An aspartate on a helix of the target, a helix-turn-helix domain-containing protein from Streptomycetaceae, sits at the center of a cluster of hydrogen bonds with the starting antibody Fv. The interfaces described here are generated by a model, and all effects on binding are predicted from them rather than measured.

Target sequence: MAADAVRLIPRTLTLVLNDQGLSLRATAAGSGVNRQAIADLLAGRSWPDVATVARLAHFTGTNLWPDAIKIDRKRTH

Starting Fv: VH: QVQLQQSGAELVKPGASVKLSCTPSGFSNSYQSIQWVKQRPEQGLEWIGRIVLGFGRTKYDPKFQGKATITADTSSNTAYLQLSSLTSEDTAVYYCASLSISLFKLSLSSYWGQGTTVTVSS VL: DIEMTQSPSSLGVSVGEKVTMSCKSSQNLVTEFTGVSPLAWYQQKPGQSPKLLIYWGDIRQSGVPDRFTGTGSGTDFTLTISSVKAEDLAVYYCQQSLGGTSTFGAGTKLELK

Folding the sequences together gives this model.
């Protein structure tokens, strides 16, 4: 269940990066995430960590968090 | 569900400008961008450009550079298409369409407004 | 600039027939990310707004009947309707979206014989 939700992040991010016309290089420069780490994440060769997802979400202006995590984040107020 | 409400029909004179609006409703906190598409009577679809809501980043088809200006107002969550120096070639239906991307569902949804007819009469 | 060529421009069919239509791009539609093809298919019925059917070349949007199938990669893409229904009569457009800009094909009109 949690692993299935995390596997959807690479595909969502691919769509967002393409829609914004962002290269891997530009995404790495803007997000502060290593270019190869982004490539590995998008290809499904690695598991994303919370900090990496947060940096990419911030840079793209996209809520990359699964809805369950998003709900919990709002409740921390 | 996301719904897109477009502004009403426009009857305008050559040389004038017009500003069309597109207001999505039913938004969730997901990725949203708005594209604008032109369709002349009995013709195909022509992509004009798109704007990423929230960031305001735009891209245009080169054929519409200088003709079209796409903006957004984040406070009203409304996208705009301004067309300048209107000619009879600008007579068309103008659609806005959203791209909506959800993390949990590998789902891309595209919702289209009802279209706004612009008629440029000499 | 990426040009999209659709063929045929129109196609006459009978209900129950299998239909294929082609969309070809002037450039390889490949992202640097995962090799996916940013190619979408839309249906537009007379007097209506377009409706998304297929995105990324082969992914059916939720709610689209499974008789609609997108295939292809690179420069050549195909939309197939396995068994045409009367409600499928429309114009079908492909759209490329490589790198955040887009181009539509000219459309394929599907008509009853």
């Amino acid at each position: 269940m949690a692993a299935d939700a995390v596997r959807l992040i690479p595909r969502t991010l691919t769509l967002v990066l393409n829609d914004q016309g962002l290269s891997l290089r530009a995404t790495a420069a803007g997000s502060g995430v290593n270019r190869q780490a982004i490539a590995d994440l998008l290809a499904g060769r690695s598991w994303p960590d919370v900090a990496t997802v947060a940096r990419l979400a911030h840079f793209t202006g996209t809520n990359l968090w699964p809805d369950a995590i998003k709900i919990d984040r709002k409740r921390t107020h | 569900q996301v719904q897109l409400q477009q502004s009403g029909a426009e009857l305008v004179k050559p040389g004038a400008s017009v500003k069309l609006s597109c207001t999505p409703s039913g938004f969730s906190n997901s990725y949203q961008s708005i594209q604008w598409v032109k369709q002349r009577p009995e013709q195909g679809l022509e992509w004009i450009g798109r704007i990423v809501l929230g960031f305001g980043r735009t891209k245009y088809d080169p054929k519409f550079q200088g003709k079209a200006t796409i903006t957004a107002d984040t406070s009203s969550n409304t996208a705009y298409l301004q067309l300048s120096s209107l000619t009879s070639e600008d007579t068309a239906v103008y659609y806005c369409a959203s791209l909506s991307i959800s993390l949990f569902k590998l789902s891309l949804s595209s919702y289209w407004g009802q279209g706004t007819t612009v008629t440029v009469s000499s | 600039d990426i040009e999209m060529t659709q063929s045929p421009s129109s196609l006459g069919v009978s209900v129950g027939e299998k239909v294929t239509m082609s969309c070809k791009s002037s450039q390889n539609l490949v992202t640097e990310f995962t090799g996916v093809s940013p190619l979408a298919w839309y249906q537009q019925k007379p007097g209506q707004s377009p409706k998304l059917l297929i995105y990324w070349g082969d992914i059916r949007q939720s709610g689209v009947p499974d008789r609609f199938t997108g295939t292809g990669s690179g420069t050549d893409f195909t939309l197939t309707i396995s068994s045409v229904k009367a409600e499928d009569l429309a114009v079908y457009y492909c759209q490329q979206s490589l790198g955040g800009t887009s181009t539509f094909g000219a459309g394929t009109k599907l008509e009853l014989k």

Binder residues carry H: or L: for the heavy or light chain, and target residues have no prefix. Numbering runs sequentially along each chain, without an antibody scheme.

The aspartate, D19, initially hydrogen-bonds with H:Y31 and H:S33 and forms a salt bridge with H:R50. CDR-H3 lays nonpolar side chains along L8, T12, L15 and V16, while CDR-L1 reaches L24 and L42. Each variant is made from the parent sequence, meaning the best design so far, and is compared with it.

## Variant 1: H:K105R + H:S110D

Neither H:K105 nor H:S110, both in CDR-H3, has a lasting contact with the target. With arginine and aspartate in their places, predicted binding is essentially unchanged, and the pair is not kept. The new side chains also stay free of the target, which probably explains why the added negative charge matters little.

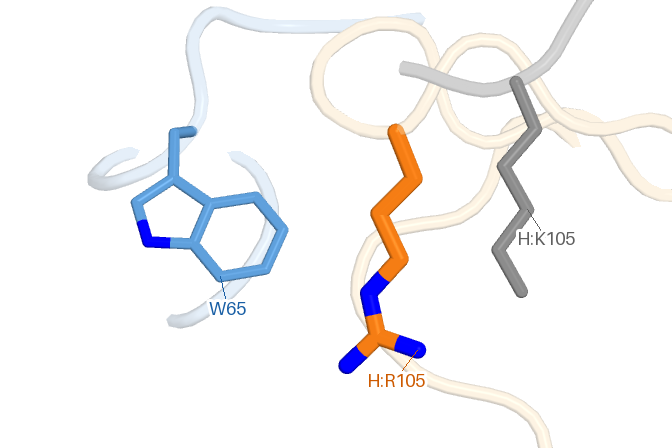
H:K105R near target W65, with the parent superposed on the new pose; old side chains are gray, new ones orange and target residues blue. Here and below, any dashes link polar atoms that lie close in one sampled model; the description keeps to bonds found in a majority of the models.

## Variant 2: L:W56Y

Tyrosine replaces the CDR-L2 tryptophan that rests against T14 and L15. The variant comes out level in the prediction, so the parent sequence stands. L:Y56 retains L15 but not T14, and H:I101 loses touch with T12. A smaller aromatic ring appears sufficient here.

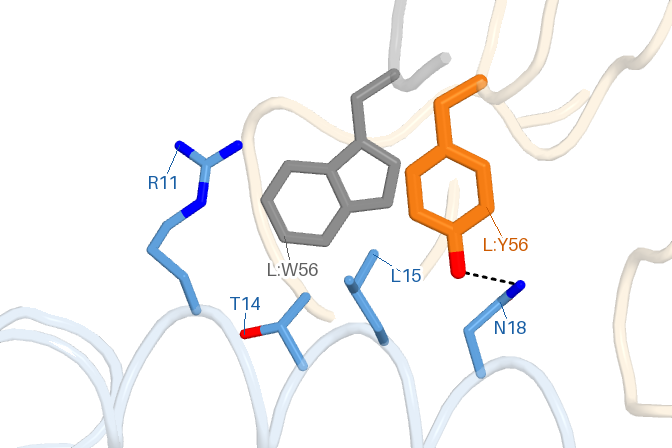
L:W56Y with target R11, T14, L15 and N18.

## Variant 3: L:I59W

L:I59 in CDR-L2, which only grazes R11, becomes tryptophan. Predicted binding stays about the same, and the change is dropped. The indole lies against R11 and L15, and L:W56 now reaches N18, but this extra coverage brings no evident benefit.

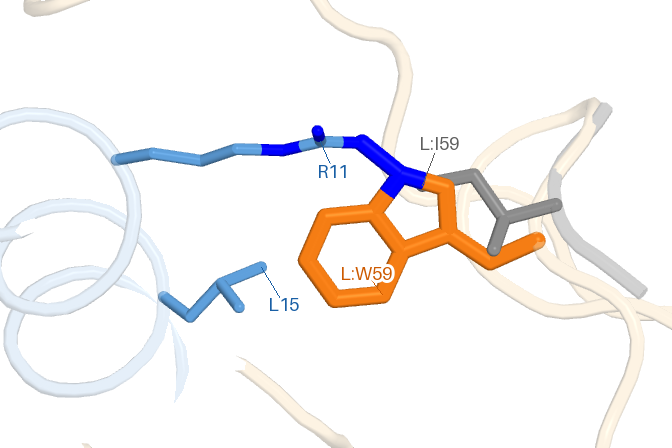
L:I59W beside target R11 and L15, with the parent overlaid on the new pose.

## Variant 4: H:F104E + L:I59T

Two nonpolar residues turn polar: H:F104 in CDR-H3, which leans on P66, and L:I59, at the fringe of R11. In silico the variant performs much like the parent sequence, which is retained. Neither new residue holds a contact, H:I101 loses T12 and V16, and L:W56 loses T14. The original side chains seem dispensable, though the contacts do not explain why the wider losses are tolerated.

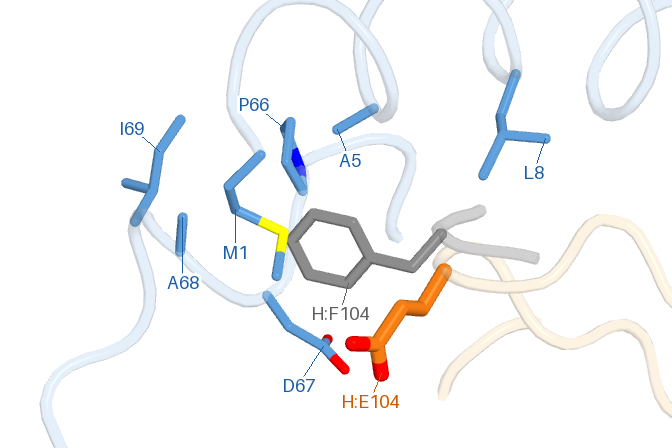
H:F104E with target residues including L8, P66, D67 and I69.

## Variant 5: H:L103I

H:L103 in CDR-H3, which sits against T12 and L64, is exchanged for its isomer. Predicted binding is effectively unchanged, and leucine stays. Isoleucine meets the same residues, suggesting that this patch accepts either branching pattern in an aliphatic side chain.

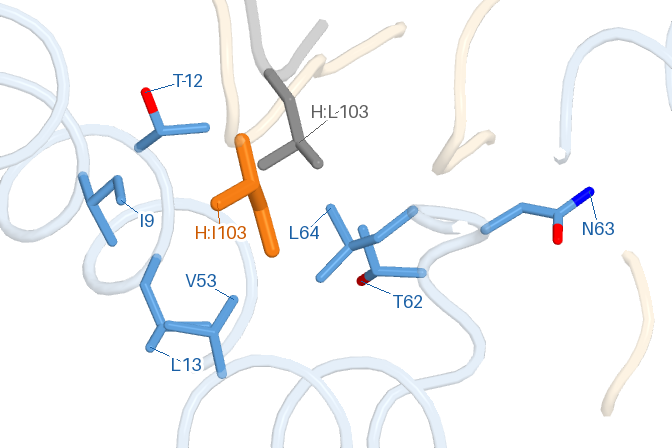
H:L103I among target residues including I9, T12, L13 and L64.

## Variant 6: L:G100D

Aspartate replaces a CDR-L3 glycine that shares a main-chain hydrogen bond with N18. The variant finishes neither ahead nor behind in the prediction and is set aside. L:D100 touches G21 instead. The bonds from L:G99 to N18 and from H:S33 to D19 also disappear, as does the H:I101 contact with T12, so these interactions may be modest or replaceable.

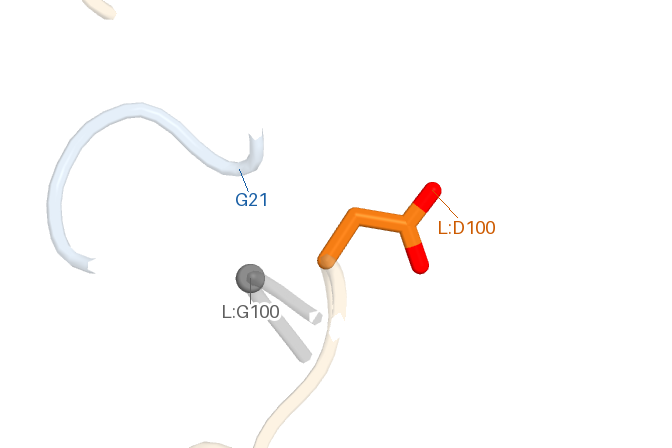
L:G100D next to target G21, with the parent superposed on the new pose.

## Variant 7: H:K59S

H:K59 in CDR-H2 brushes Q20 and G21. Shortening it to serine leaves predicted binding about where it was, and lysine remains. Serine makes no lasting contact. Elsewhere, H:S30 gains a main-chain bond with N63 and L:V36 meets L15, while H:L108 leaves L15 and L:W56 leaves T14. These shifts may offset one another.

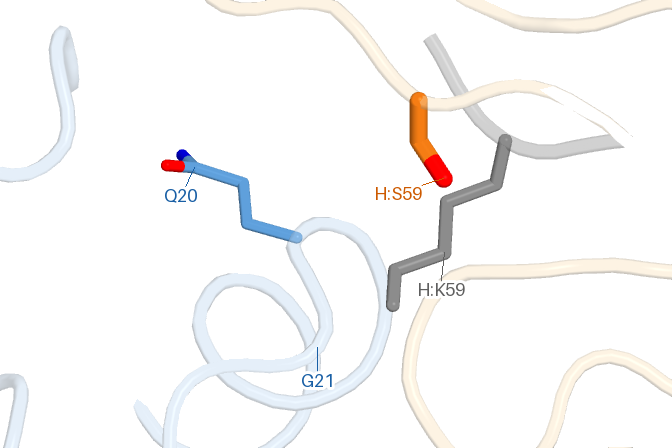
H:K59S with target Q20 and G21.

## Variant 8: H:L106G

This change removes the CDR-H3 side chain that lies against L8. Predicted binding is improved, and the variant becomes the parent sequence. In place of the leucine contact, the backbone of H:G106 hydrogen-bonds to R11. Glycine permits conformations that other residues disfavor, and it may let the loop turn its main chain toward the arginine.

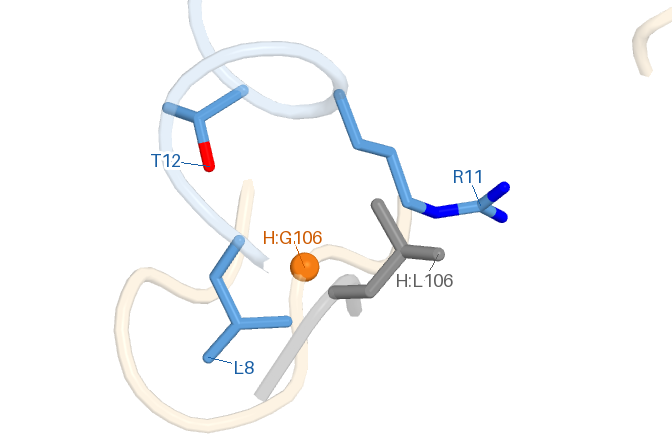
H:L106G with target L8, R11 and T12.

## Variant 9: H:G54Y

Tyrosine is introduced at H:G54, a CDR-H2 position without a persistent target contact. The prediction shows no clear difference in binding, so glycine is kept. The ring settles on G61 and H:N29 meets P66, while H:L103 loses a contact with N63. There seems to be room for bulk here but little reward for it.

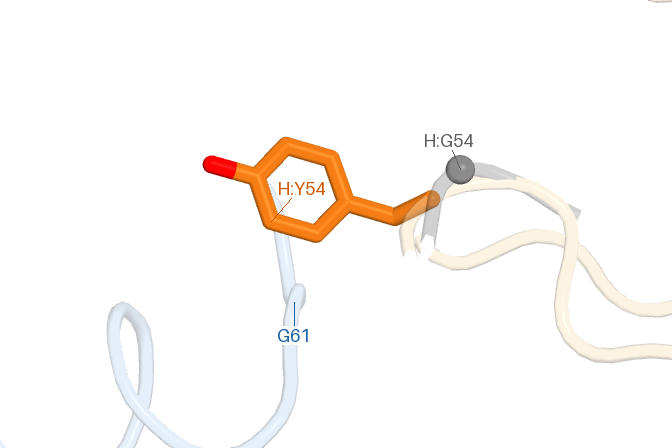
H:G54Y beside target G61.

## Variant 10: H:N29P + H:S30G

In CDR-H1, proline replaces H:N29, which skims N63, D67 and K70, and glycine replaces H:S30, which has no consistent partner. The variant outperforms the parent sequence in silico, and both changes are carried forward. The new contacts are faint, H:P29 with N63 and H:G30 with G61 and N63, and L:G100 loses its bond to N18.

Contacts alone do not account for the gain. A rigid proline beside a flexible glycine could favor a suitable loop shape, but neither change is tested alone.

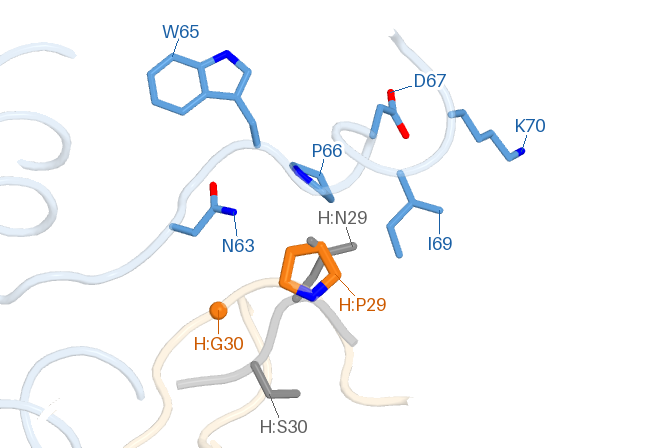
H:N29P + H:S30G with target residues including N63, D67 and K70.

## Variant 11: H:S33Y

H:S33 in CDR-H1, a hydrogen-bond partner of D19, becomes tyrosine. Predicted binding is weaker, and the change is discarded. Tyrosine lies against Q20 and bonds to it, and the binder shifts on the target. H:Y31 loses V16 and D19, while CDR-H3 gains bonds to N63 and a contact with A57.

Because variant 6 loses the serine's bond without a clear penalty, the likelier cause is that the large ring displaces the binder and pulls H:Y31 away from D19.

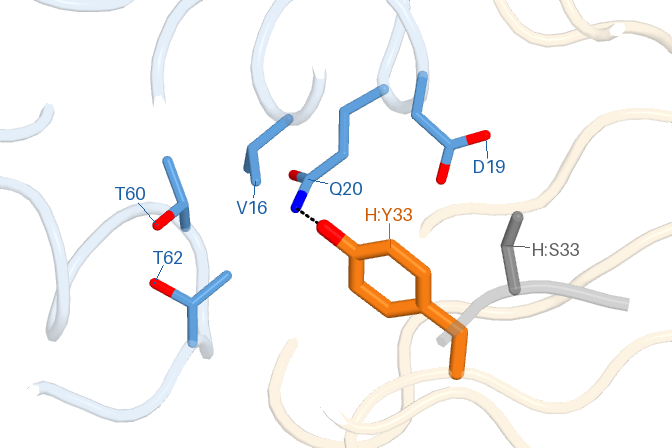
H:S33Y with target V16, D19, Q20, T60 and T62.

## Variant 12: L:F33M + L:Y55H

L:F33 in CDR-L1 nestles among T14, L17, L24 and L42, and the framework residue L:Y55 hydrogen-bonds to R11 and touches L15. With methionine and histidine at these positions, the variant comes out behind in the prediction and is not kept.

L:M33 reaches only R11 and T14, L:H55 has no stable contact, and L:E32 loses its contact with S23 and its bond to L24. New bonds from CDR-L3 to N18 and a contact between L:I59 and R11 apparently fail to compensate. The cost could come from uncovering the leucine patch, losing the R11 bond, or both.

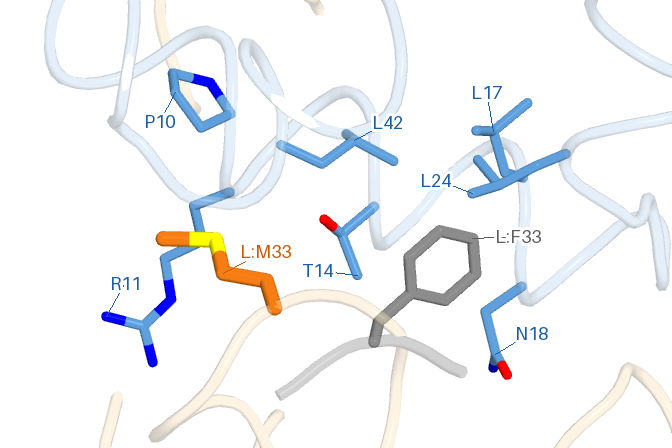
L:F33M with target residues including R11, T14, L17, L24 and L42.

## Variant 13: H:F55V

Valine replaces the CDR-H2 phenylalanine that spans H58, F59, T60 and G61 at the end of a target helix. Predicted binding is stronger, and the change joins the parent sequence. H:V55 makes only glancing contact with the same residues, so added packing is not the explanation. Perhaps the ring crowds this edge and a smaller side chain lets neighboring residues settle.

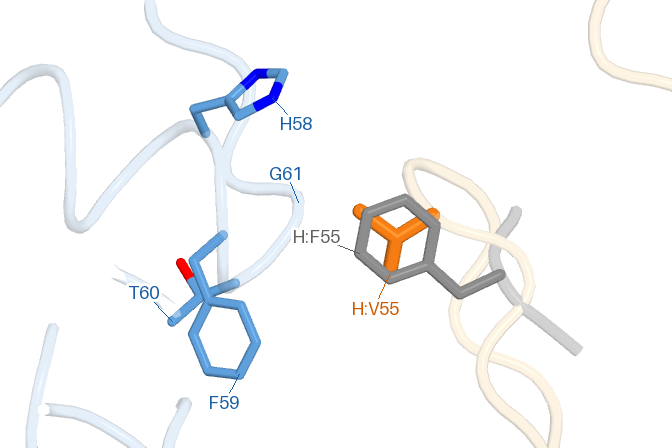
H:F55V with target H58, F59, T60 and G61.

## Variant 14: H:G26L + L:F33Y

Leucine replaces H:G26, a CDR-H1 residue with no regular target partner, and a hydroxyl is added to L:F33, which contacts T14, L17, N18, L24 and L42. Predicted binding is roughly unchanged, and neither change is adopted.

H:L26 remains unengaged. L:Y33 keeps the ring's contacts except N18 and bonds to the L22 backbone, while H:R50 loses its bond to the D19 backbone. The result is consistent with either aromatic ring suiting the leucine patch.

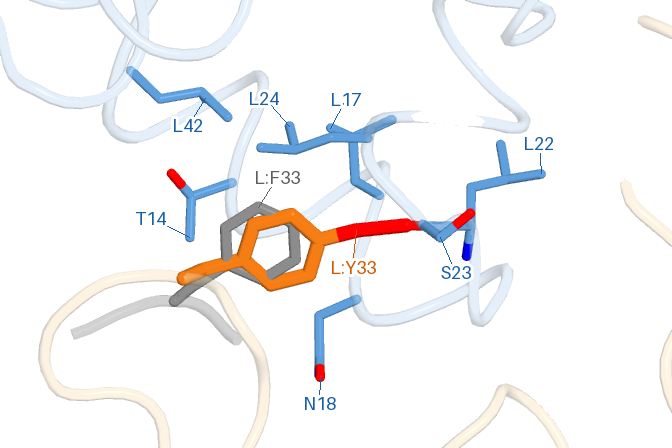
L:F33Y with target residues including T14, L17, L22, L24 and L42.

## Variant 15: L:E32L

L:E32 in CDR-L1 lies along S23 and L24 and hydrogen-bonds to the L24 backbone. The leucine variant about matches the parent sequence in silico and does not replace it. L:L32 holds no contact, L:F33 trades T14 and L17 for A39, and L:W56 loses T14. New contacts from H:V55 to T60 and from L:T31 to N18 may make up the difference.

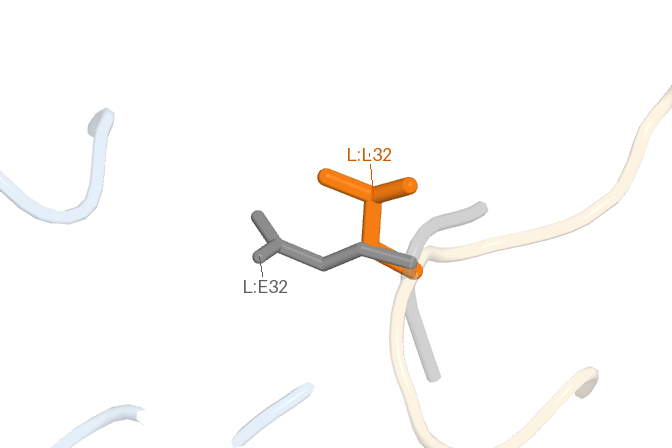
L:E32L with the parent overlaid on the new pose and no target residue near enough to show.

## The resulting design

The best design overall carries H:N29P + H:S30G + H:F55V + H:L106G. Its predicted binding is far stronger than that of the starting Fv, and its interface is modelled with moderate confidence.

Final Fv: VH: QVQLQQSGAELVKPGASVKLSCTPSGFSPGYQSIQWVKQRPEQGLEWIGRIVLGVGRTKYDPKFQGKATITADTSSNTAYLQLSSLTSEDTAVYYCASLSISLFKGSLSSYWGQGTTVTVSS VL: DIEMTQSPSSLGVSVGEKVTMSCKSSQNLVTEFTGVSPLAWYQQKPGQSPKLLIYWGDIRQSGVPDRFTGTGSGTDFTLTISSVKAEDLAVYYCQQSLGGTSTFGAGTKLELK

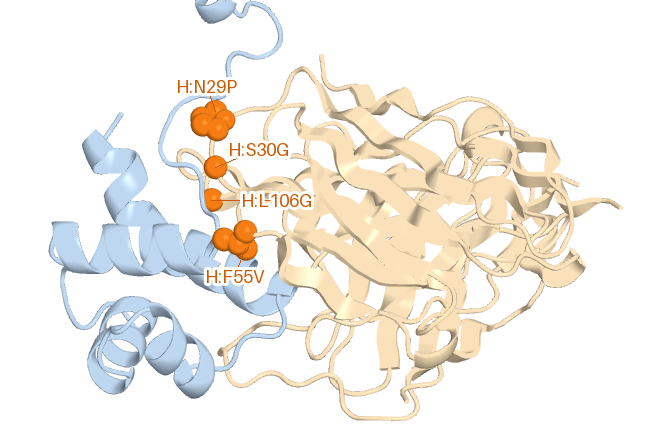
The final complex, with the target pale blue, the binder pale orange and side chains that differ from the start as orange spheres.

## What the predictions favor

The favored interface surrounds D19 and Q20 with hydrogen-bond donors: H:Y31, a small H:S33, H:R50 and H:R57. Aliphatic side chains at H:I101, H:L103 and H:L108 cover T12, L15, V16 and L64. On the light chain, an aromatic ring at L:F33 covers L17, L24 and L42, another at L:W56 meets L15, and L:Y55 bonds to R11. Several of these positions are never varied, so their roles rest on modelled contacts alone.

Around this core, the predictions favor less bulk and, apparently, adjusted loop shape. H:G106 offers its backbone to R11, H:V55 is preferred to phenylalanine, and H:P29 and H:G30 succeed as a pair, with H:G30 bonding to the N63 backbone in the final model. Extra aromatic contact at H:G54 or L:I59 brings no predicted gain. The changes to avoid are a bulky residue such as tyrosine at H:S33 and the joint replacement of L:F33 and L:Y55 with side chains that give up the leucine patch and the bond to R11.